# Substitutions in a minibinder against a Streptomyces protein

The target is a tetracyclin repressor-like C-terminal domain-containing protein from Streptomyces.

Target sequence: MARHEADRVIHDQQELSSLTSWAAWYQWRDKVVDRYRAQGTDCPLHAALSQLGTASDAASTVAGELLDQWQQQLAAGIRRMRDGDEIAHALDADREAAALLAGIQGGVLILLTTDRIAHLEAALDLGIAHLRAPGRRDR

Starting binder: SKKSIFEVIREDPSLSEEEAQNFQIIADVFFFFAELGNFEKLDSIMRKASDKLSPDELDKFRRVLAEFLASSPGTEEGRVVRRILDIVESR

Here is the predicted structure of the unmutated complex.
């Protein structure tokens, strides 16, 4: 139902707030993929977000606030992993979250356009792999 | 049977497809922040959005919100829509 779209998005955010281990990150990754594969073009909120470039000024403003909230939750997850020494302390959590969000949104756009999930999966998998492998210790 | 705000928007014959789509985006995001309980952010976003709607769009948005409230005044959805409408009308 249309009014339950916000509930589904909130559940995704609650999972982001509990990302305290890599196992939790990969479980979250799987849930994101499964949700978008199941919902596809039938999800009004995701369809709306994929059309941000053509939305009115008012619609674009509110959608931008949603994206900012998602980025903030991703950054919080990255900071928790950094606090646990699983991510290098030199990484800028806000910048890394921005890159991951952009990859997810691009992957969703391609999925809605082509019915192909592989770009979203690649964005998630490579994004997580990047977070796990930062912080080269050069001399 | 009872209609959601999204059905009211979609079924309104005076809205173009583009207007209905834009109103659905605005409503979806407002419900997102309401479910988070971040009402200060919700109020700020509503004011920004209402300032960017044309007078004709504002009138249409106000009308669909009021139509929904006539059928669903006591629900959680109704409380969110009431909050939106109060901001739109207080400009």
């Amino acid at each position: 139902m249309a009014r339950h779209e916000a509930d589904r998005v909130i559940h995704d955010q609650q999972e982001l707030s509990s990302l305290t281990s890599w196992a939790a990150w990969y479980q979250w990754r799987d849930k994101v993929v499964d949700r978008y594969r199941a919902q596809g073009t039938d999800c009004p909120l995701h369809a709306a977000l994929s059309q941000l470039g053509t939305a009115s000024d008012a619609a674009s403003t509110v959608a931008g606030e949603l994206l900012d909230q998602w980025q903030q939750q991703l950054a919080a997850g990255i900071r928790r992993m950094r606090d646990g020494d699983e991510i290098a302390h030199a990484l800028d959590a806000d910048r890394e979250a921005a890159a991951l969000l952009a990859g997810i949104q691009g992957g969703v756009l391609i999925l809605l356009t082509t019915d192909r999930i592989a770009h979203l999966e690649a964005a998630l998998d490579l994004g997580i792999a990047h977070l796990r492998a930062p912080g080269r210790r050069d001399r | 049977s009872k209609k959601s705000i999204f059905e009211v928007i979609r079924e309104d014959p005076s809205l173009s497809e583009e207007e209905a789509q834009n109103f659905q985006i605005i409503a979806d995001v407002f419900f997102f922040f309401a479910e988070l309980g971040n009402f200060e952010k919700l109020d700020s976003i509503m004011r920004k959005a209402s300032d960017k709607l044309s007078p004709d769009e504002l009138d249409k948005f106000r009308r669909v919100l009021a139509e929904f409230l006539a059928s669903s005044p006591g629900t959680e959805e109704g409380r969110v829509v009431r909050r939106i409408l109060d901001i739109v009308e207080s400009r």

All structures and binding outcomes here come from computational prediction, not measurement.

## 1. E35Y, K52R

The binder bearing E35Y and K52R is predicted to stick about as well as the starting design, which remains the template. Y35 keeps target I10 and removes a like charge near target D7. R52 adds a salt bridge to target D57 and a hydrogen bond to T61, without evident benefit.

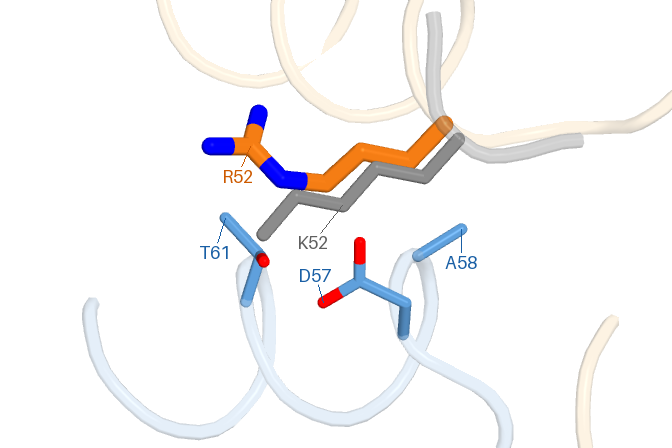
K52R beside target D57, A58 and T61, with the old side chain gray, the new one orange and target residues blue. In every panel, a dashed line is a polar contact in that particular model; the description keeps to bonds found in a majority of the models.

## 2. V29Y

Following V29Y, predicted binding is far weaker. V29 rests against target V62 and L66, whereas the variant cannot be placed reliably. Tyrosine is probably too large for this hydrophobic spot.

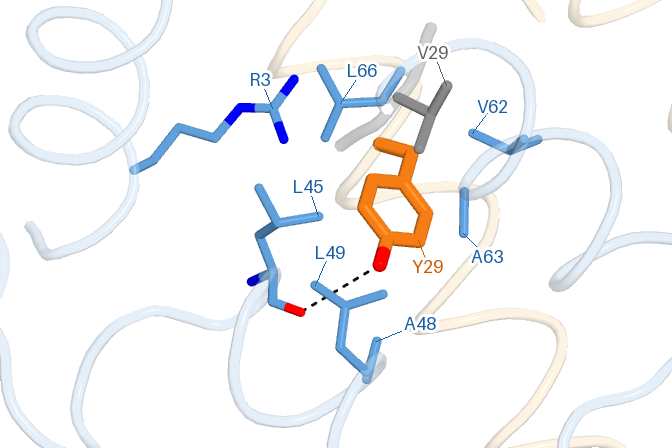
V29Y among target L45, V62, A63 and L66.

## 3. K2P, L36Q, A49G

The K2P, L36Q, A49G variant is predicted to associate far more readily and becomes the template. Binder position 36 trades target I10 and Q69 for D12, while positions 2 and 49 make little or no contact. The binder shifts, losing K41's salt bridge to target E65, and its D28 gains polar bonds to target R3 and H4. That repositioning may explain the gain, but no substitution is isolated.

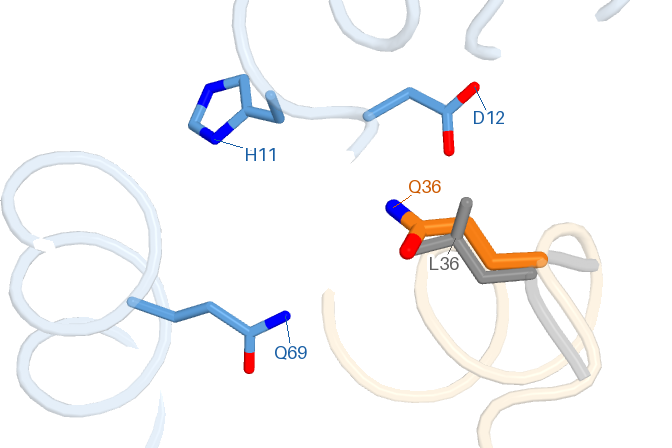
L36Q near target H11, D12 and Q69, with the old binder overlaid on the new pose.

## 4. F6L, F31T, F33H

Modelled binding with F6L, F31T and F33H trails the template's by far, with no dependable placement. The original rings meet target R3 (F6), H4 (F31, faintly), and L66 and Q69 (F33). Lost hydrophobic surface is a plausible cause.

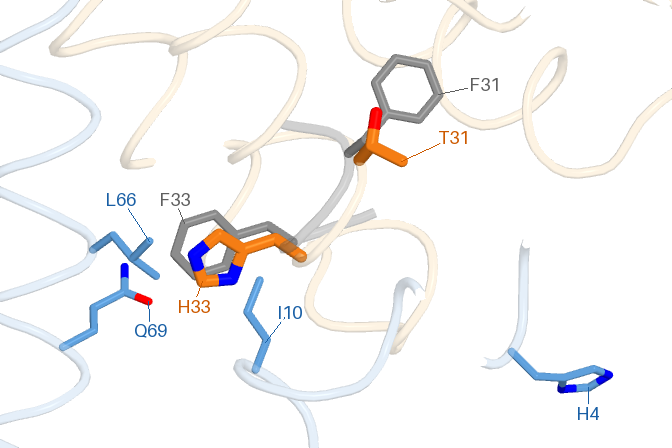
F33H and F31T near target H4, I10, L66 and Q69.

## 5. Q21N, F32N

After Q21N and F32N, predicted binding deteriorates. The shorter N21 lets go of target Q51. F32 spans target H4, D7, H11 and L66, but N32 retains only L66, suggesting that a small amide underfills this site.

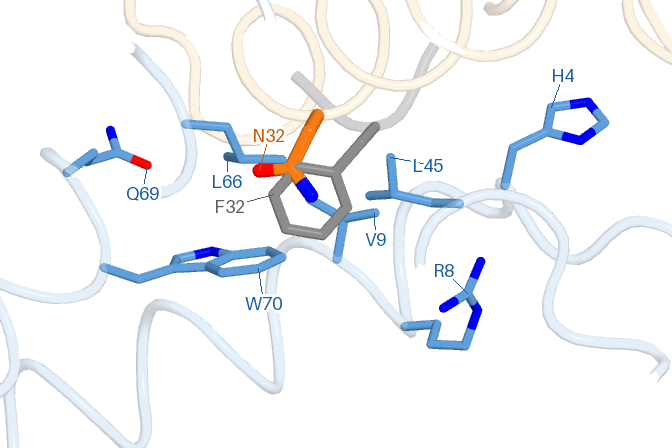
F32N among target H4, L45, L66 and W70.

## 6. E18D, V29P, Q36T

Together, E18D, V29P and Q36T greatly weaken the predicted interaction and leave no credible complex. In the template, E18 grazes target T54, V29 meets target V62 and L66, and Q36 meets target D12. Proline may distort the binder's second helix, which supplies much of the interface.

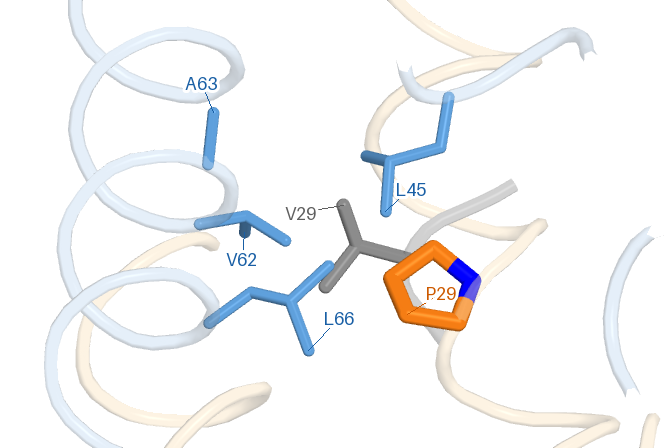
V29P facing target L45, V62, A63 and L66.

## 7. Q21R, F32R, F33A

The binder bearing Q21R, F32R and F33A is expected to stick far worse than the template. R21 loses target Q51, and A33 hardly reaches target L66 and Q69. In a shifted pose, R32 hydrogen-bonds to target Y36 but lies near target R35, where repulsion may add to the cost.

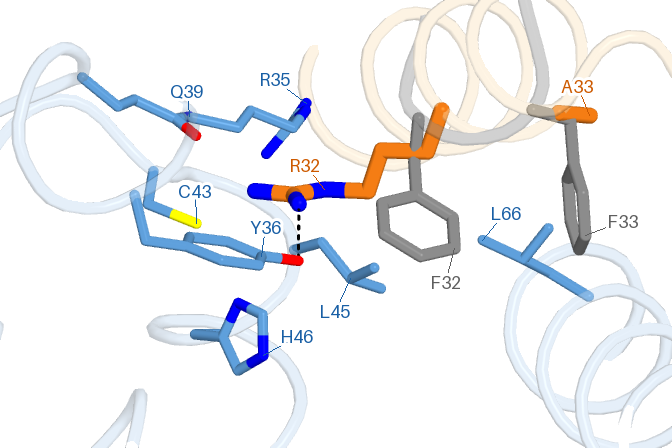
F32R and F33A near target R35, Y36 and L66, with the old binder overlaid on the new pose.

## 8. D28E

Following D28E, the binder is predicted to bind more strongly, and it becomes the template. E28 keeps the salt bridge to target R3 and a hydrogen bond to H4, while extending its packing from target P44 to L45. Binder F32 also gains target W70. The extra methylene plausibly improves the hydrophobic fit.

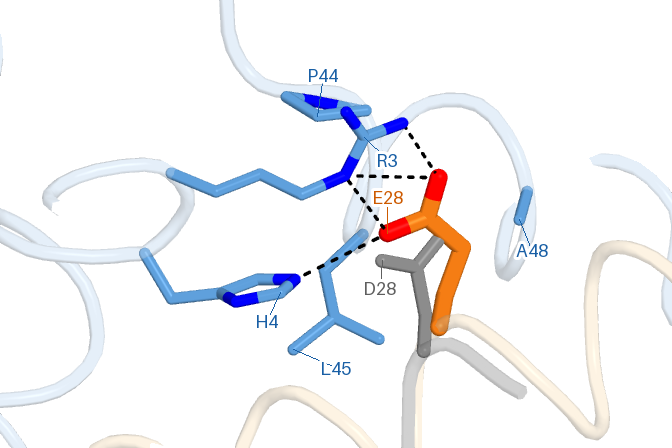
D28E beside target R3, H4, P44 and L45.

## 9. I26F, F33Y, K41F

The I26F, F33Y, K41F variant is predicted to associate far less readily, and its position is uncertain. In the template, I26 fits against target A58, A59 and V62, F33 against target L66 and Q69, and K41 hydrogen-bonds to that same Q69. Added bulk may crowd this face.

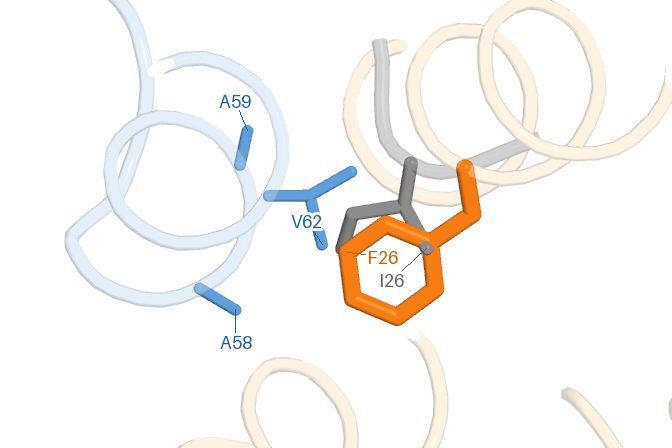
I26F facing target A58, A59 and V62.

## 10. F32Y

Computed binding by the F32Y variant resembles that of the template, which stays. Y32 preserves the ring's contacts, including target L45, L66 and W70, and adds a hydrogen bond to W70. That bond may only repay the cost of removing water from the hydroxyl.

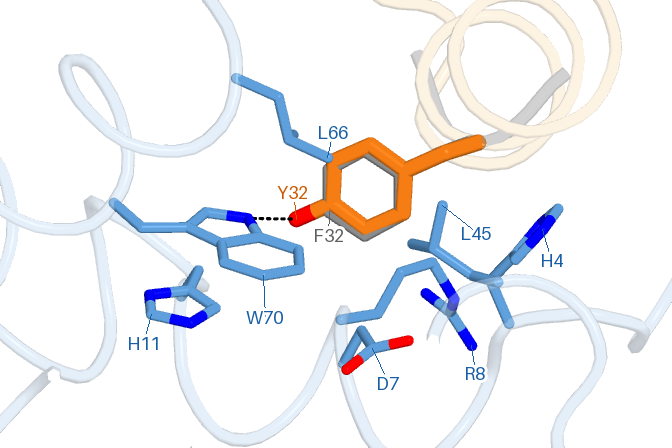
F32Y among target H4, L45, L66 and W70.

## 11. I26K, K48R

After I26K and K48R, predicted binding deteriorates sharply, and no trustworthy arrangement emerges. Arginine could in principle preserve K48's salt bridge to target E65, so the likelier problem is a charged K26 against nonpolar target A58, A59 and V62.

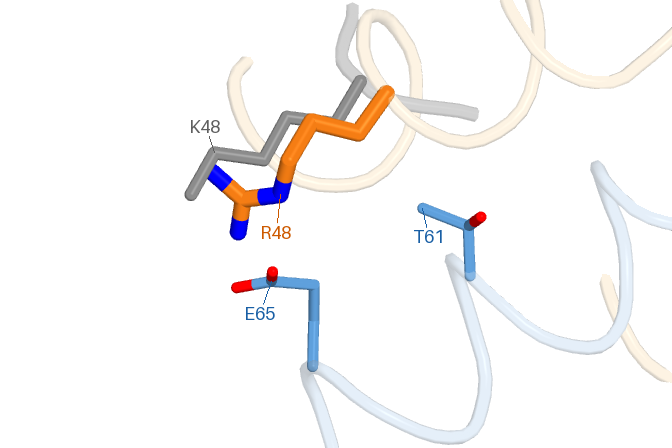
K48R near target T61 and E65, with the variant overlaid on the template's pose.

## 12. F30L, F32Y, I45T

Combining F30L, F32Y and I45T strengthens the predicted interaction, and all three enter the template. L30 gives up target V62, Y32 hydrogen-bonds to target W70, and T45 keeps target V62 and E65. Binder K41 regains its salt bridge to E65. Since F32Y alone changes little, the gain presumably involves the smaller residues or the combination.

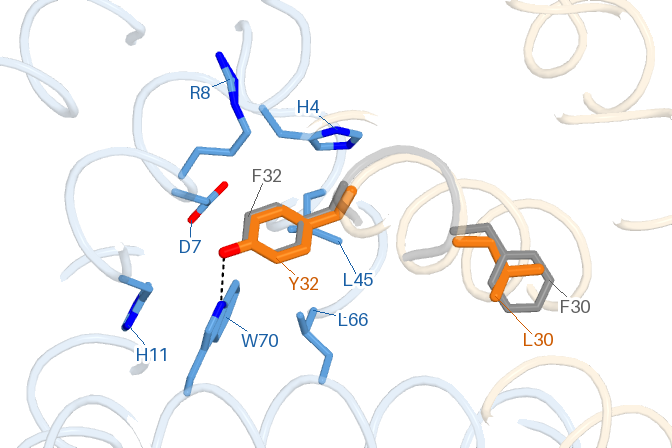
F32Y and F30L, shown with target H4, L45, L66 and W70.

## 13. N22K, F33I

The binder bearing N22K and F33I is predicted to stick far worse than the template. N22 hydrogen-bonds to the backbone of target S56; K22 still bonds to that serine but loses the backbone link and target A59. I33 only skims target L66 and Q69, and binder I26 loses target A58 and A59. The second helix appears less well seated.

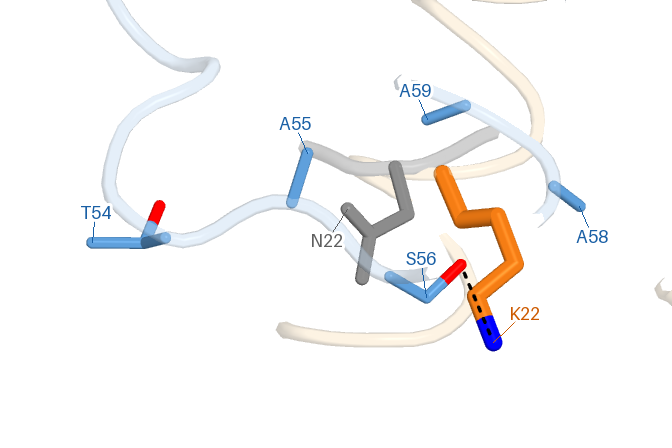
N22K beside target T54, S56 and A59.

## 14. E35M, T45W

Following E35M and T45W, modelled binding is much weaker. M35 drops the glutamate's hydrogen bonds to target H4 and salt bridge to R8. W45 loses target V62, and binder K41's bridge to target E65 breaks. Tryptophan may be too bulky here, though the effects cannot be separated.

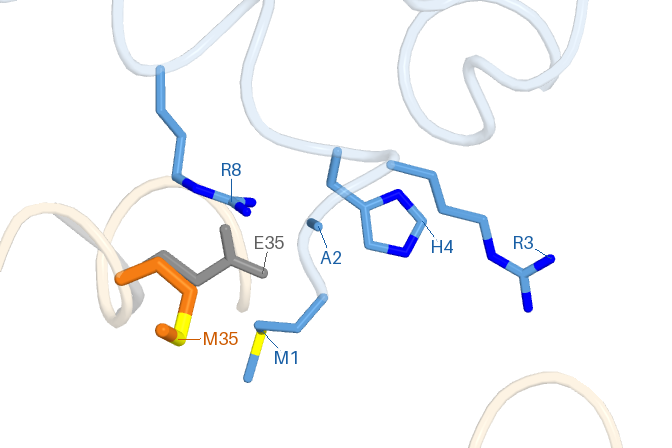
E35M near target M1, R3, H4 and R8.

## 15. F6M, I26F, T45A

The F6M, I26F, T45A variant is expected to associate less readily than the template. M6 still meets target R3, and F26 still covers target A58, A59 and V62. A45 no longer reaches target V62, a possible cause, although the contacts do not settle it.

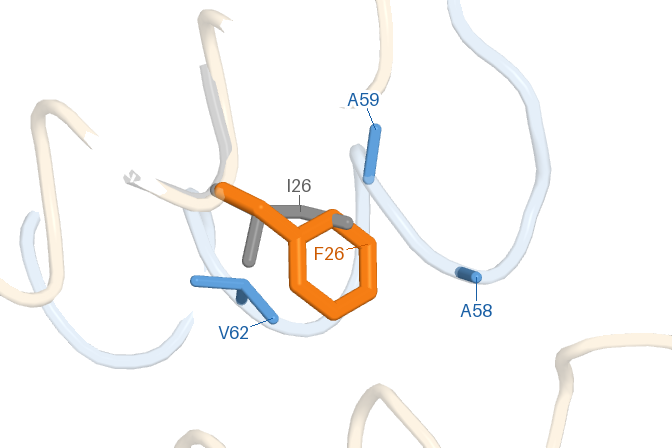
I26F against target A58, A59 and V62.

## 16. N22H, G49L

Predicted binding with N22H and G49L falls far behind the template's. H22 loses the hydrogen bond to the target S56 backbone. L49 presses on target A58, T61 and V62, which glycine only brushes, yet binder Q21 and I25 lose contacts. Leucine may prop the surfaces apart.

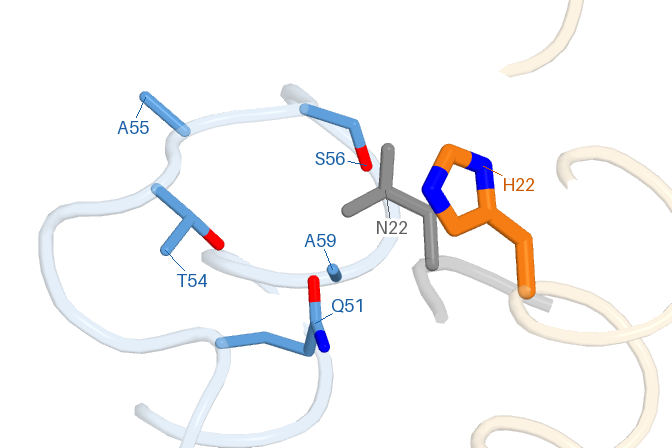
N22H near target Q51, S56 and A59.

## 17. E28D, Q36S, G49I

After E28D, Q36S and G49I, computed binding deteriorates. D28 keeps polar bonds to target R3 and H4 but withdraws from P44, L45 and A48. S36 loses a hydrogen bond to target Q69. Closer packing by I49 against target A58, T61 and V62 apparently fails to compensate.

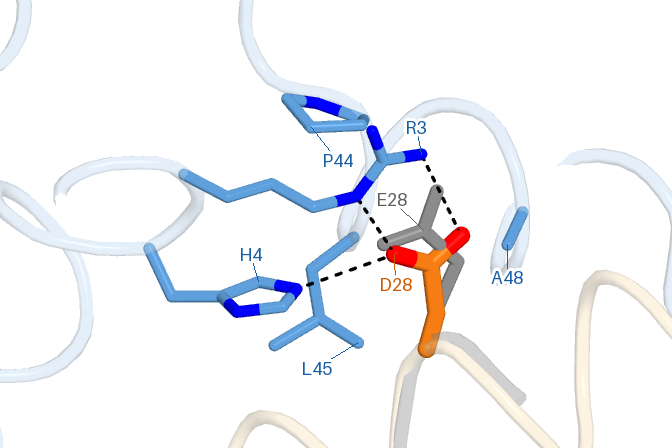
E28D beside target R3, H4, P44, L45 and A48.

## 18. E28A, E35G

Together, E28A and E35G strengthen the predicted interaction, and both are kept. A28 retains target L45 and G35 lightly contacts target I10 and Q13, while the glutamates' bonds to target R3, H4 and R8 disappear. Binder S4 and F6 now engage target E5, and F6 also meets target V9. Smaller, uncharged residues may let the target's N-terminal segment settle differently.

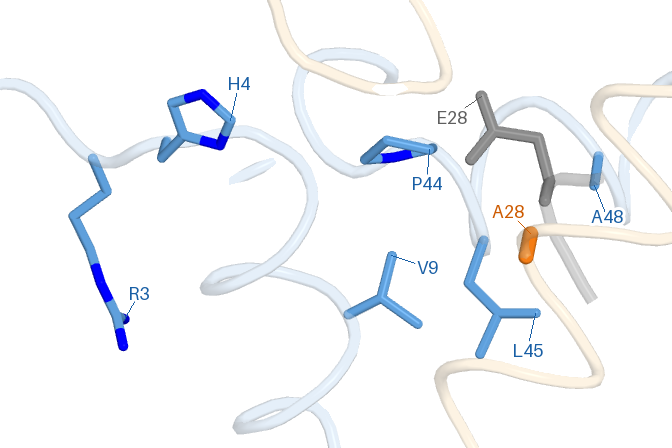
E28A near target V9, P44, L45 and A48.

## The resulting design

Variant 18 is the best overall, with a confidently modelled interface and far better predicted binding than the start. It carries K2P, D28A, F30L, F32Y, E35G, L36Q, I45T and A49G.

Final binder: SPKSIFEVIREDPSLSEEEAQNFQIIAAVLFYFAGQGNFEKLDSTMRKGSDKLSPDELDKFRRVLAEFLASSPGTEEGRVVRRILDIVESR

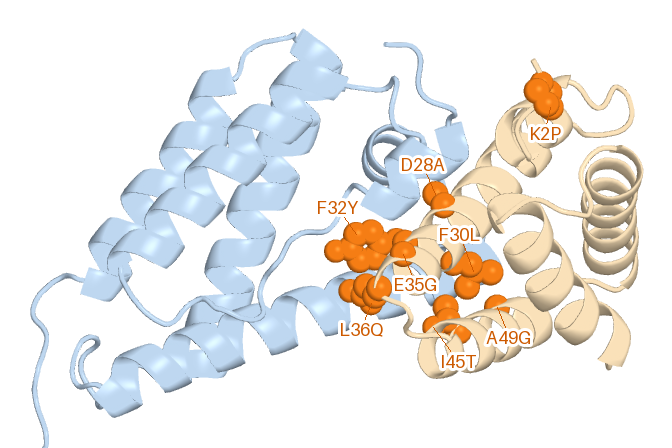
The final complex, with the target pale blue, the binder pale orange and side chains that differ from the start as orange spheres.

## What the predictions favor

The predictions favor a hydrophobic face on the binder's second helix. Aliphatic I25, I26 and V29 cover target A48, A59, V62 and L66. An aromatic at 32, either F or Y, meets target L45 and W70, while F33 lies against target L66 and Q69. Around this core, N22 bonds to the target S56 backbone, Q36 bonds to target Q69, and K41 and K48 pair with target E65.

Small residues are favored at binder positions 28, 35 and 49, and threonine at 45, although these arrive in combinations. At 28, reaching target L45 seems to matter more than charge.

The predictions disfavor tyrosine at binder position 29 and, on evidence from combined substitutions only, proline at 29, charge or a ring at 26, nonaromatic residues at 32, bulk at 45 or 49, and replacement of N22 or F33. An added salt bridge or hydrogen bond does not by itself assure stronger predicted binding.